# Mutational analysis of a minibinder against SarZ

The target is the HTH-type transcriptional regulator SarZ from Eubacteriales.

Target sequence: MRNYYLQINEYVEKLVENIIIHDKKGLVVKGTSLSVIELLILKKLGNVQEKKMYEMIEALNIDRNSFVTYINKLQQKQYIMKRKSRKDKRVQVLSLTEKGKELTAEIVKKEKEMLYSILNDFSFNEEKAILKFLVKLDMLNKEKNRN

Starting minibinder sequence: MSEEIGFSKEEVRSLISFLSGLEKTLLEMMKEDDGFTKEEAKAIKKFLKKSQKILMELVEEEKKKQ

A model of the two together, with the target as the first chain:
Amino acid sequence: MRNYYLQINEYVEKLVENIIIHDKKGLVVKGTSLSVIELLILKKLGNVQEKKMYEMIEALNIDRNSFVTYINKLQQKQYIMKRKSRKDKRVQVLSLTEKGKELTAEIVKKEKEMLYSILNDFSFNEEKAILKFLVKLDMLNKEKNRN
Amino acid sequence: MSEEIGFSKEEVRSLISFLSGLEKTLLEMMKEDDGFTKEEAKAIKKFLKKSQKILMELVEEEKKKQ
Repeated sequence: MRNYYLQINEYVEKLVENIIIHDKKGLVVKGTSLSVIELLILKKLGNVQEKKMYEMIEALNIDRNSFVTYINKLQQKQYIMKRKSRKDKRVQVLSLTEKGKELTAEIVKKEKEMLYSILNDFSFNEEKAILKFLVKLDMLNKEKNRN
Repeated sequence: MSEEIGFSKEEVRSLISFLSGLEKTLLEMMKEDDGFTKEEAKAIKKFLKKSQKILMELVEEEKKKQ
């Protein structure tokens, strides 16, 4: 029984997210219709019904002008919607369209399939060792970010 | 799927470099009292190598589409 796949996937996602947020200059997306930052935006919106724009900027640790550029591209492709909050019209909120939800689901599925193909050759005890390593990496990254 | 996600040579090099850095981090963790056994470290190294191999295969698939 493969009890560790979901946990390993969770920590791999945390590791990749930390790389994207803290080493943006080292990761360039070649000529695709979506950048790595755009994919991260879509995945973060896929976990919620809507999210305030300023919360997303803070979470991504990205300047507002760059973020607006990514949002405009995603909106132009009809993957996201932007509207004013009903509770506070000064606040803009973001959400996925149905087209965006479908794309995001396919991205997540493909990422899991790739990871699981890597893990397929490992025993239960080996998966346990991999997870232990990933958890320790996450702890190290959290300590660096606090300091 | 209507969108394609591709990786550049620069992206692959960055990921490979990052994975190589993780091997160094693993060696440093093995020096700790509650670190990794030799068998655990072997499993982790195997995982890192297979991850690098899968990334290299993605680059080869992108070349074939050209």

All structures and outcomes below come from computational prediction rather than measurement, and real binding may differ.

## Round 1: E11K/E40K/K50E

The starting design is the first template, the best design so far against which a variant is compared. E11K/E40K/K50E reverses three of its charges. Binder Glu11 lies against target Leu27 and Val29, Glu40 touches target Ala129 and pairs with Lys132, and Lys50 pairs with target Asp121 while hydrogen-bonding to the backbone of Ser117 and Ile118.

With these mutations, the complex is predicted to form far less readily. No reliable pose emerges, and the template stays. Both salt bridges would become like-charge pairs, a plausible cause, although the mutations are not separated.

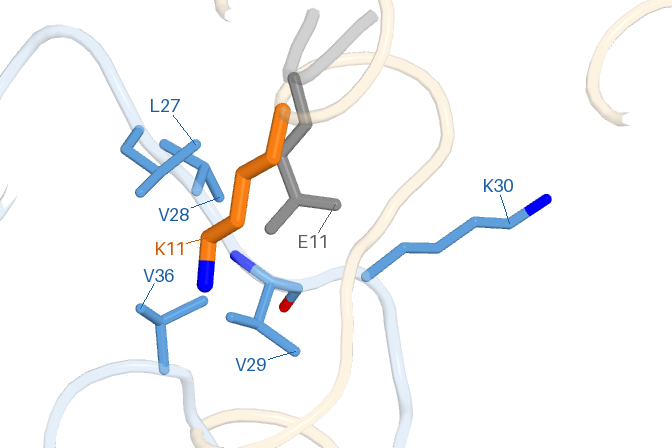
E11K (old side chain gray, new orange) overlaid on the earlier pose, with target Leu27, Val28, Val29, Lys30 and Val36 in blue. These views use one predicted model apiece and draw its polar contacts as dashes; a bond that most other predictions lack is treated as absent in the text.

## Round 2: K46R

In the binder's second helix, Lys46 pairs with target Glu126, rests against Phe122 and hydrogen-bonds to the backbone of Asp121.

The predicted consequence of K46R is strengthened binding, and this variant becomes the template. Arg46 keeps those contacts and adds a salt bridge to target Asp121, probably because its broad guanidinium group can span both acids. Elsewhere, binder Phe7, Leu15 and Leu48 gain contact with target Leu39, Val16 and Phe133, respectively, while binder Glu40 loses its salt bridge.

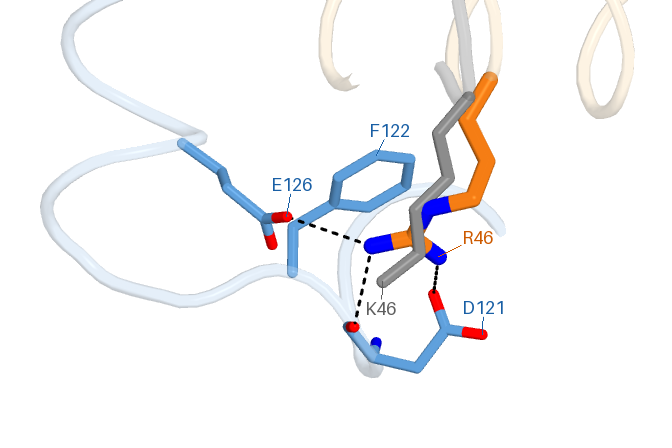
K46R with target Asp121, Phe122 and Glu126.

## Round 3: E10Q/E11S/E40N

E10Q/E11S/E40N neutralizes three binder glutamates. Glu10 grazes target Val28, Glu11 lies against target Ser35 and Val36 in this template and hydrogen-bonds to the Val36 backbone, and Glu40 touches target Ala129.

The variant's predicted engagement with the target fades sharply. It cannot be placed reliably, so the responsible mutation is unclear. Serine and asparagine favor helices less than glutamate does, which may contribute.

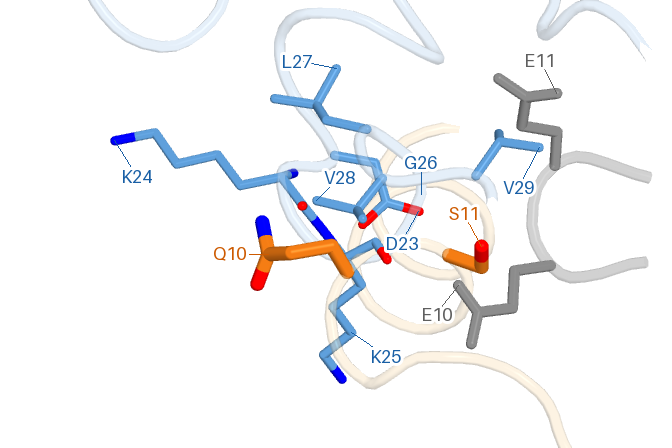
E10Q and E11S overlaid on the earlier pose, near target residues Asp23 to Val29.

## Round 4: L26A

L26A shortens a side chain in the binder's first helix, where Leu26 packs against target Phe133.

If the binder carries L26A, the complex is expected to form far less readily. Ala26 still touches target Phe133, but binder Met29 loses target Leu137 and binder Leu15 loses target Val16. The return of the binder's Glu40 salt bridge does not compensate. A methyl group probably leaves this hydrophobic space underfilled.

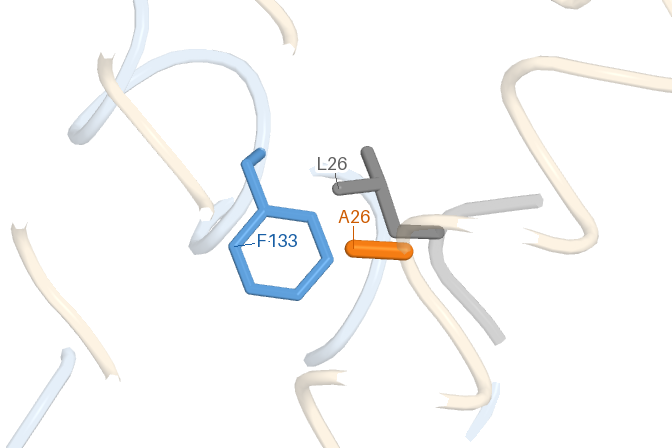
L26A with target Phe133.

## Round 5: I44V

Binder Ile44, in the second helix, sits against target Ala129 and Phe133. I44V removes one methyl group.

The computed consequence is essentially preserved binding, and the template is retained. Val44 reaches both target residues, suggesting that a slightly smaller branched hydrophobe suffices here.

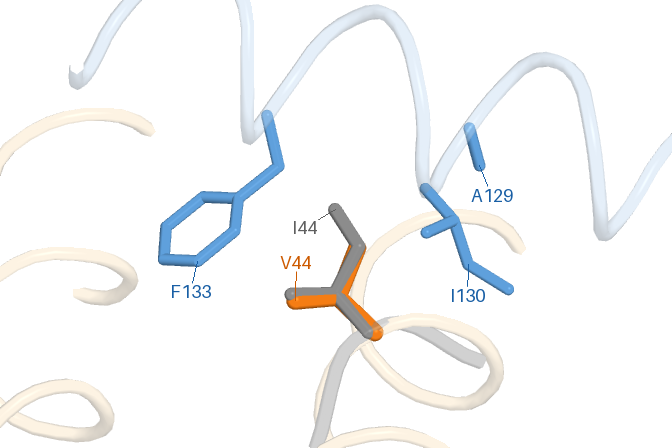
I44V with target Ala129, Ile130 and Phe133.

## Round 6: E10I/L15D/F47L

E10I/L15D/F47L alters both binder helices. Glu10 is only marginally in contact with target Val28, Leu15 packs against target Val16 and Ile19, and Phe47 nestles among target Ile118, Leu119, Phe122 and Ile130.

Engagement in the model drops steeply, and the binder shifts position. Ile10 makes no stable contact, Asp15 moves to target Asn18, and Leu47 keeps only target Phe122 and Ile130. Binder Ile5 also leaves target Leu103, Glu106 and Ile107. A charge on a hydrophobic face and a smaller group at position 47 could each be responsible.

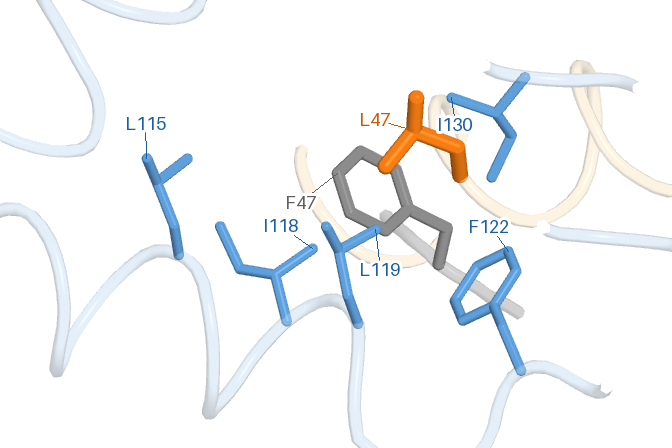
F47L with target Leu115, Ile118, Leu119, Phe122 and Ile130.

## Round 7: F36Q/R46Y/I54L

F36Q/R46Y/I54L changes the binder's central loop and second helix. Phe36 lies against target Lys132, Phe133 and Lys136, Arg46 bridges target Asp121 and Glu126, and Ile54 contacts target Met114 and Ile118.

With these substitutions, the complex is predicted to form much less readily. No dependable pose results. Losing the loop's aromatic ring and the charge at position 46 seems more disruptive than the conservative I54L, but none is tested alone.

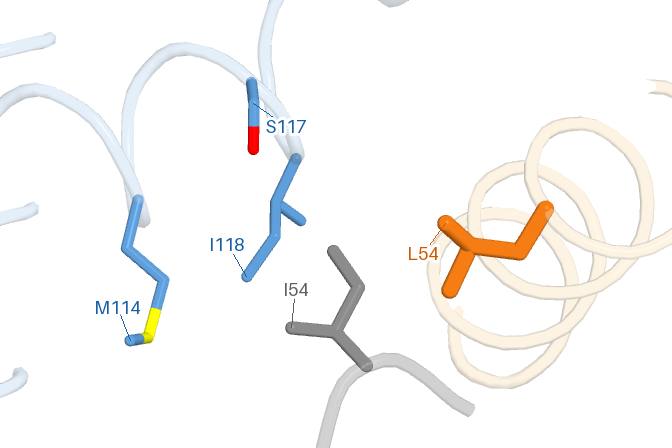
I54L overlaid on the earlier pose, with target Met114, Ser117 and Ile118.

## Round 8: E3D

Near the binder's N-terminus, Glu3 forms a salt bridge with target Lys77. E3D shortens the side chain and keeps its charge.

The expected consequence is roughly preserved binding, with no change of template. Asp3 has no persistent target contact, which suggests that this peripheral salt bridge contributes little.

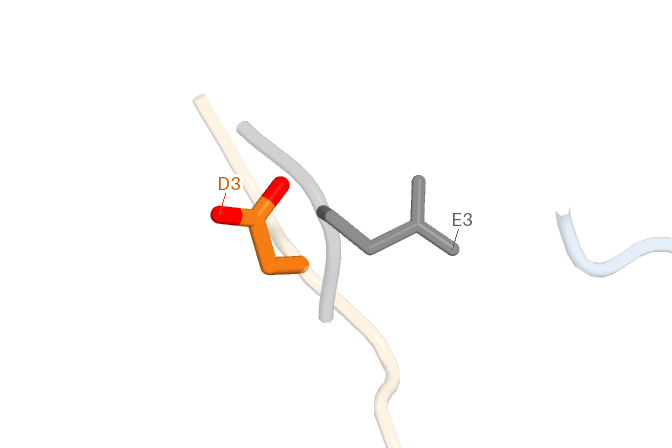
E3D, with the earlier binder overlaid on the new pose and no target residue near enough to draw.

## Round 9: E40G

E40G removes the side chain of binder Glu40, which touches target Ala129 near the start of the binder's second helix.

The variant's predicted engagement fades markedly, and no trustworthy pose remains. That modest contact hardly explains so large an effect. Glutamate may stabilize the opening turn of the helix, whereas glycine makes it flexible. The lysine and asparagine variants of rounds 1 and 3 fit this inference, although they carry other mutations.

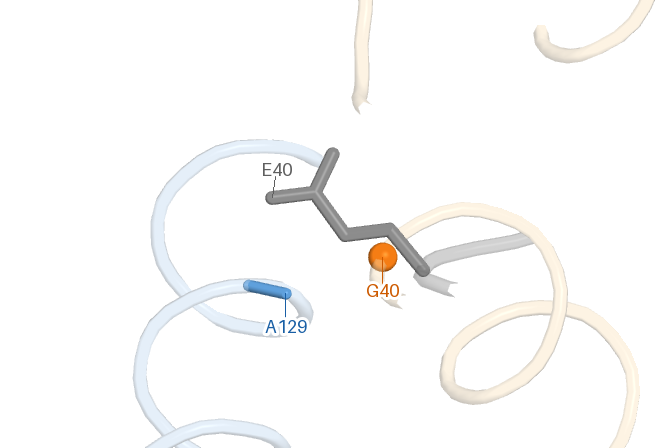
E40G with target Ala129.

## Round 10: E3Q

E3Q keeps the length of binder Glu3 but removes the charge that pairs with target Lys77.

If the binder undergoes E3Q, the complex is predicted to form about as readily, and the template stands. Gln3 holds no lasting contact with the target. Together with E3D, this suggests that the salt bridge is dispensable.

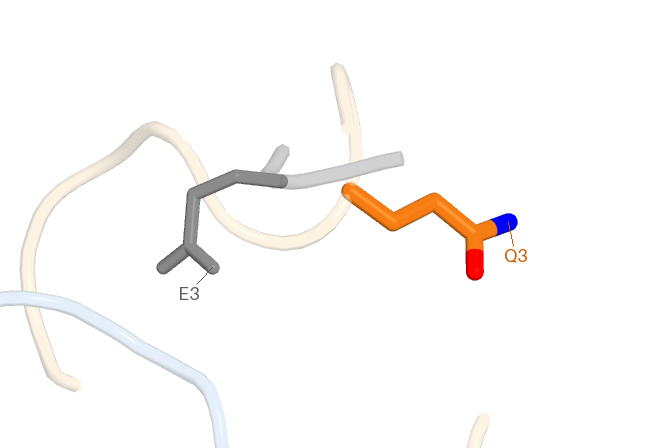
E3Q, with the earlier binder overlaid on the new pose and no target residue within drawing range.

## Round 11: E11T/S14K/F18Q

E11T/S14K/F18Q changes one face of the binder's first helix. Glu11 contacts target Ser35 and Val36, Ser14 hydrogen-bonds to target Asp23, and Phe18 rests on target Leu15 and Ile19.

The modelled consequence is strengthened binding, and all three mutations carry forward into the new template. Thr11 packs against target Ile20 and hydrogen-bonds to Asp23. Lys14 forms a salt bridge with the same aspartate, and both Lys14 and Gln18 touch target Ile19.

Binder Glu4, Ile5 and Gly6 also gain backbone hydrogen bonds to target Lys30, Lys110 and Val28, respectively, while binder Phe7 loses target Val36 and binder Leu22 loses target Phe133. A better match around target Asp23 may help the binder's short strand pair with the target's, but no single mutation can be credited.

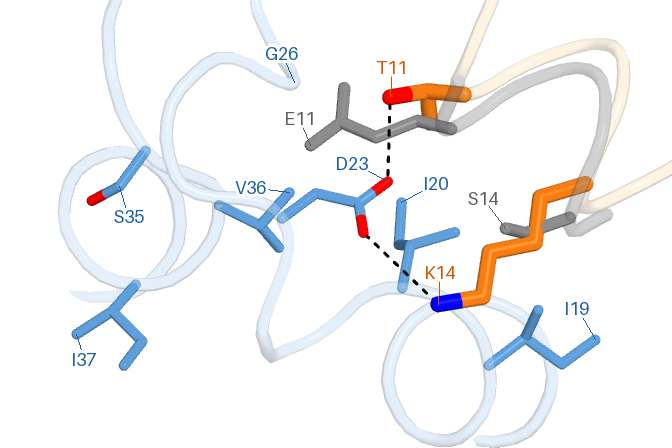
E11T and S14K with target residues including Ile19, Ile20, Asp23, Ser35 and Val36.

## Round 12: F36Q/R46D/L58F

F36Q/R46D/L58F replaces binder Phe36, which covers target Lys132, Phe133 and Lys136; Arg46, which pairs with target Asp121 and Glu126; and Leu58, which touches target Met114.

Engagement is predicted to fall off sharply. The binder finds no reliable position. Asp46 would face two target acids and probably be repelled, though F36Q, shared with round 7, or the bulkier Phe58 may also matter.

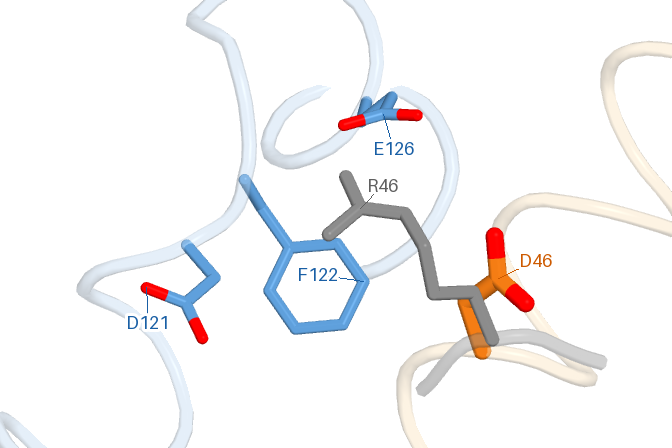
R46D with target Asp121, Phe122 and Glu126.

## Round 13: L26Y

L26Y puts an aromatic ring in place of binder Leu26, which contacts target Phe133.

With L26Y, the complex is expected to form less readily. Tyr26 reaches target Leu137 and Leu140 as well as Phe133, but binder Met29 loses Leu137, and the salt bridge to target Lys136 passes from binder Asp34 to Asp33. The ring may crowd its neighbors. Given the larger penalty for alanine, the site appears to suit a medium-sized hydrophobe.

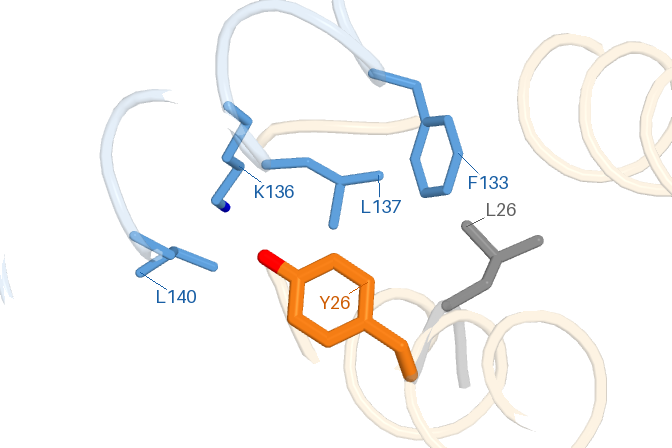
L26Y with target Phe133, Lys136, Leu137 and Leu140, the earlier binder overlaid on the new pose.

## Round 14: G35D/F47T/S51V

G35D/F47T/S51V affects the binder's loop and second helix. The Gly35 backbone hydrogen-bonds to target Lys132, Phe47 fills the space among target Ile118, Leu119, Phe122 and Ile130, and Ser51 just brushes target Ile118.

The predicted consequence is greatly weakened binding. No credible pose is obtained. Threonine is probably too small and polar to replace Phe47, and the loop may need glycine's flexibility, but these effects cannot be told apart.

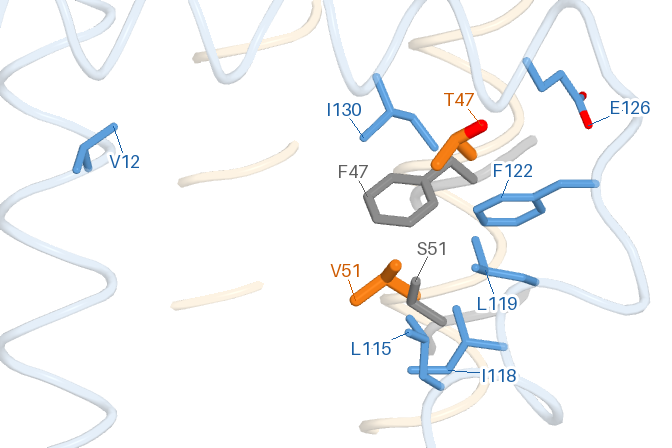
F47T and S51V with target residues including Ile118, Leu119, Phe122 and Ile130.

## Round 15: F7R/E32R/F36H

F7R/E32R/F36H alters the binder's strand and central loop. Phe7 packs against target Ile20 and Leu39, Glu32 pairs with target Lys136, and Phe36 lies against target Lys132, Phe133 and Lys136.

The variant's computed engagement diminishes greatly. Its placement is unresolved. Arg7 would bring charge into a hydrophobic site, Arg32 would face a lysine, and His36 is more polar than phenylalanine, so any of them could contribute.

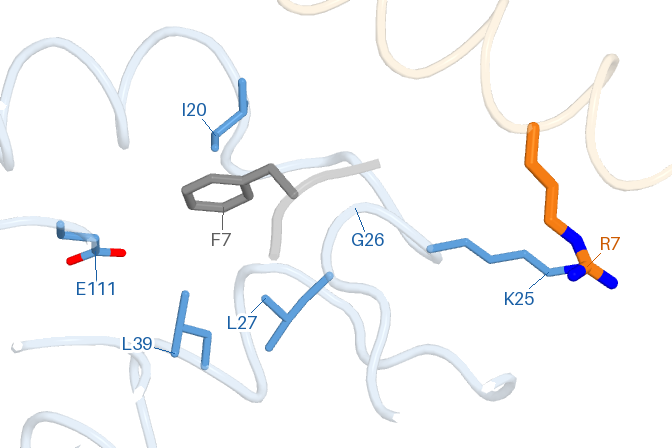
F7R overlaid on the earlier pose, with target residues including Ile20, Leu27, Leu39 and Glu111.

## Round 16: L22D

L22D introduces an acid midway along the binder's first helix, where Leu22 packs against target Leu137.

If the binder carries L22D, the complex is predicted to form far less readily. The pose shifts, leaving Asp22 only skimming target Lys144. Binder Glu4 loses its backbone bond to target Lys30, and binder Ile5 loses target Leu103 and Ile107. The cost of burying a carboxylate probably displaces the binder, and new contacts by its Ile16, Thr25 and Glu40 do not offset this.

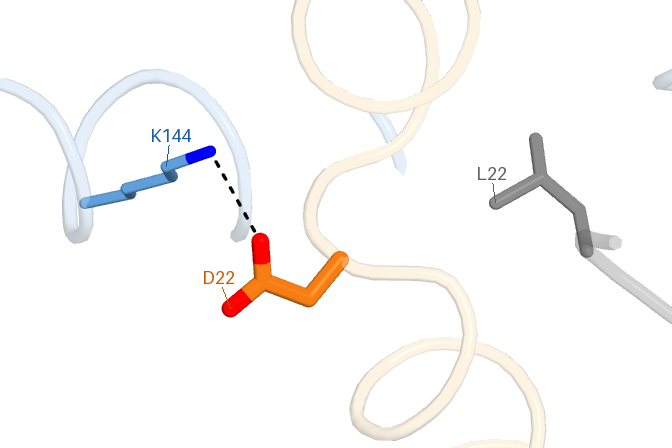
L22D with target Lys144, the earlier binder overlaid on the new pose.

## Round 17: G6S

G6S adds a side chain to the binder's strand, where Gly6 pairs backbone to backbone with target Val28.

The expected consequence is weakened binding, so the template is kept. Ser6 preserves the hydrogen bond, but binder Phe7 loses target Ile20 and, like binder Ile5, gains target Leu27. Glycine may permit a backbone shape that seats Phe7 better, though the contacts alone do not settle this.

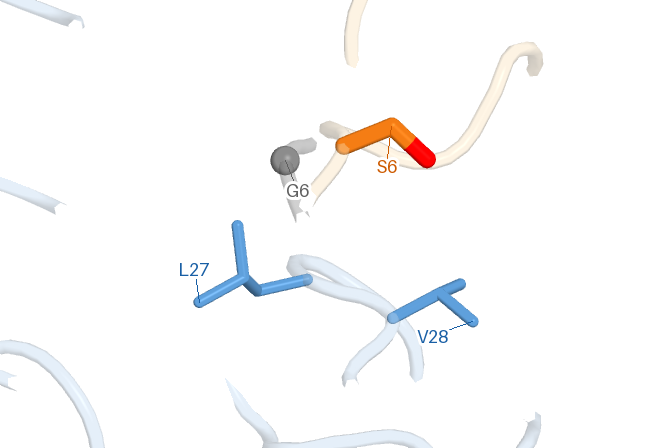
G6S with target Leu27 and Val28.

## Final design

The best design is the round 11 template, E11T/S14K/F18Q/K46R. It is predicted to bind far better than the starting design, and its interface is modelled with confidence.

Final sequence: MSEEIGFSKETVRKLISQLSGLEKTLLEMMKEDDGFTKEEAKAIKRFLKKSQKILMELVEEEKKKQ

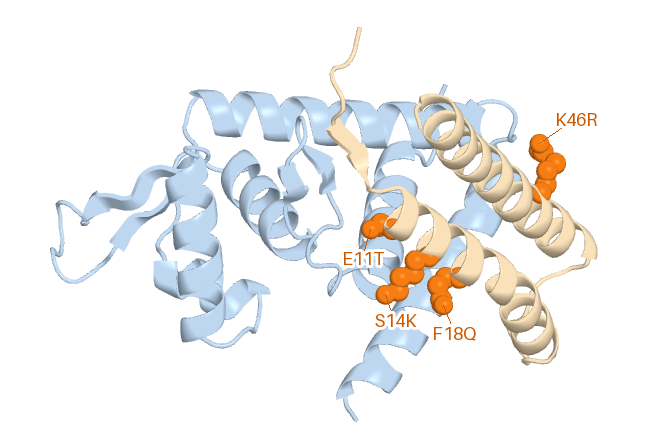
The final complex, with the target in pale blue, the binder in pale orange and side chains that differ from the start as orange spheres.

## What the target wants from a binder

The predictions favor an extended hydrophobic interface. Binder Leu22, Leu26, Met29, Phe36, Ile44 and Leu48 cover the target surface around Phe133 and Leu137, while binder Phe47, Ile54 and Leu58 follow the target from Met114 to Phe122. Leucine is preferred to aspartate at position 22 and to alanine or tyrosine at 26, whereas position 44 accepts valine. Phenylalanine appears worth keeping at 7, 36 and 47, as does leucine at 15, though that evidence comes only from combined mutations.

Complementary polar groups are favored along the edges. Binder Arg46 spans target Asp121 and Glu126, binder Lys50 also meets Asp121, and binder Glu32 and Asp34 face target Lys136. Binder Thr11 and Lys14, introduced together with Gln18, engage target Asp23. The binder's N-terminal segment pairs with the target backbone from Gly26 to Lys30, with binder Ile5 and Phe7 supplying hydrophobic packing and glycine preferred to serine at 6. Binder position 3 tolerates aspartate or glutamine.

The predictions argue against placing charges on the hydrophobic face, reversing the charges that meet the target's acids and lysines, shrinking the large nonpolar anchors, and replacing binder Glu40 with glycine.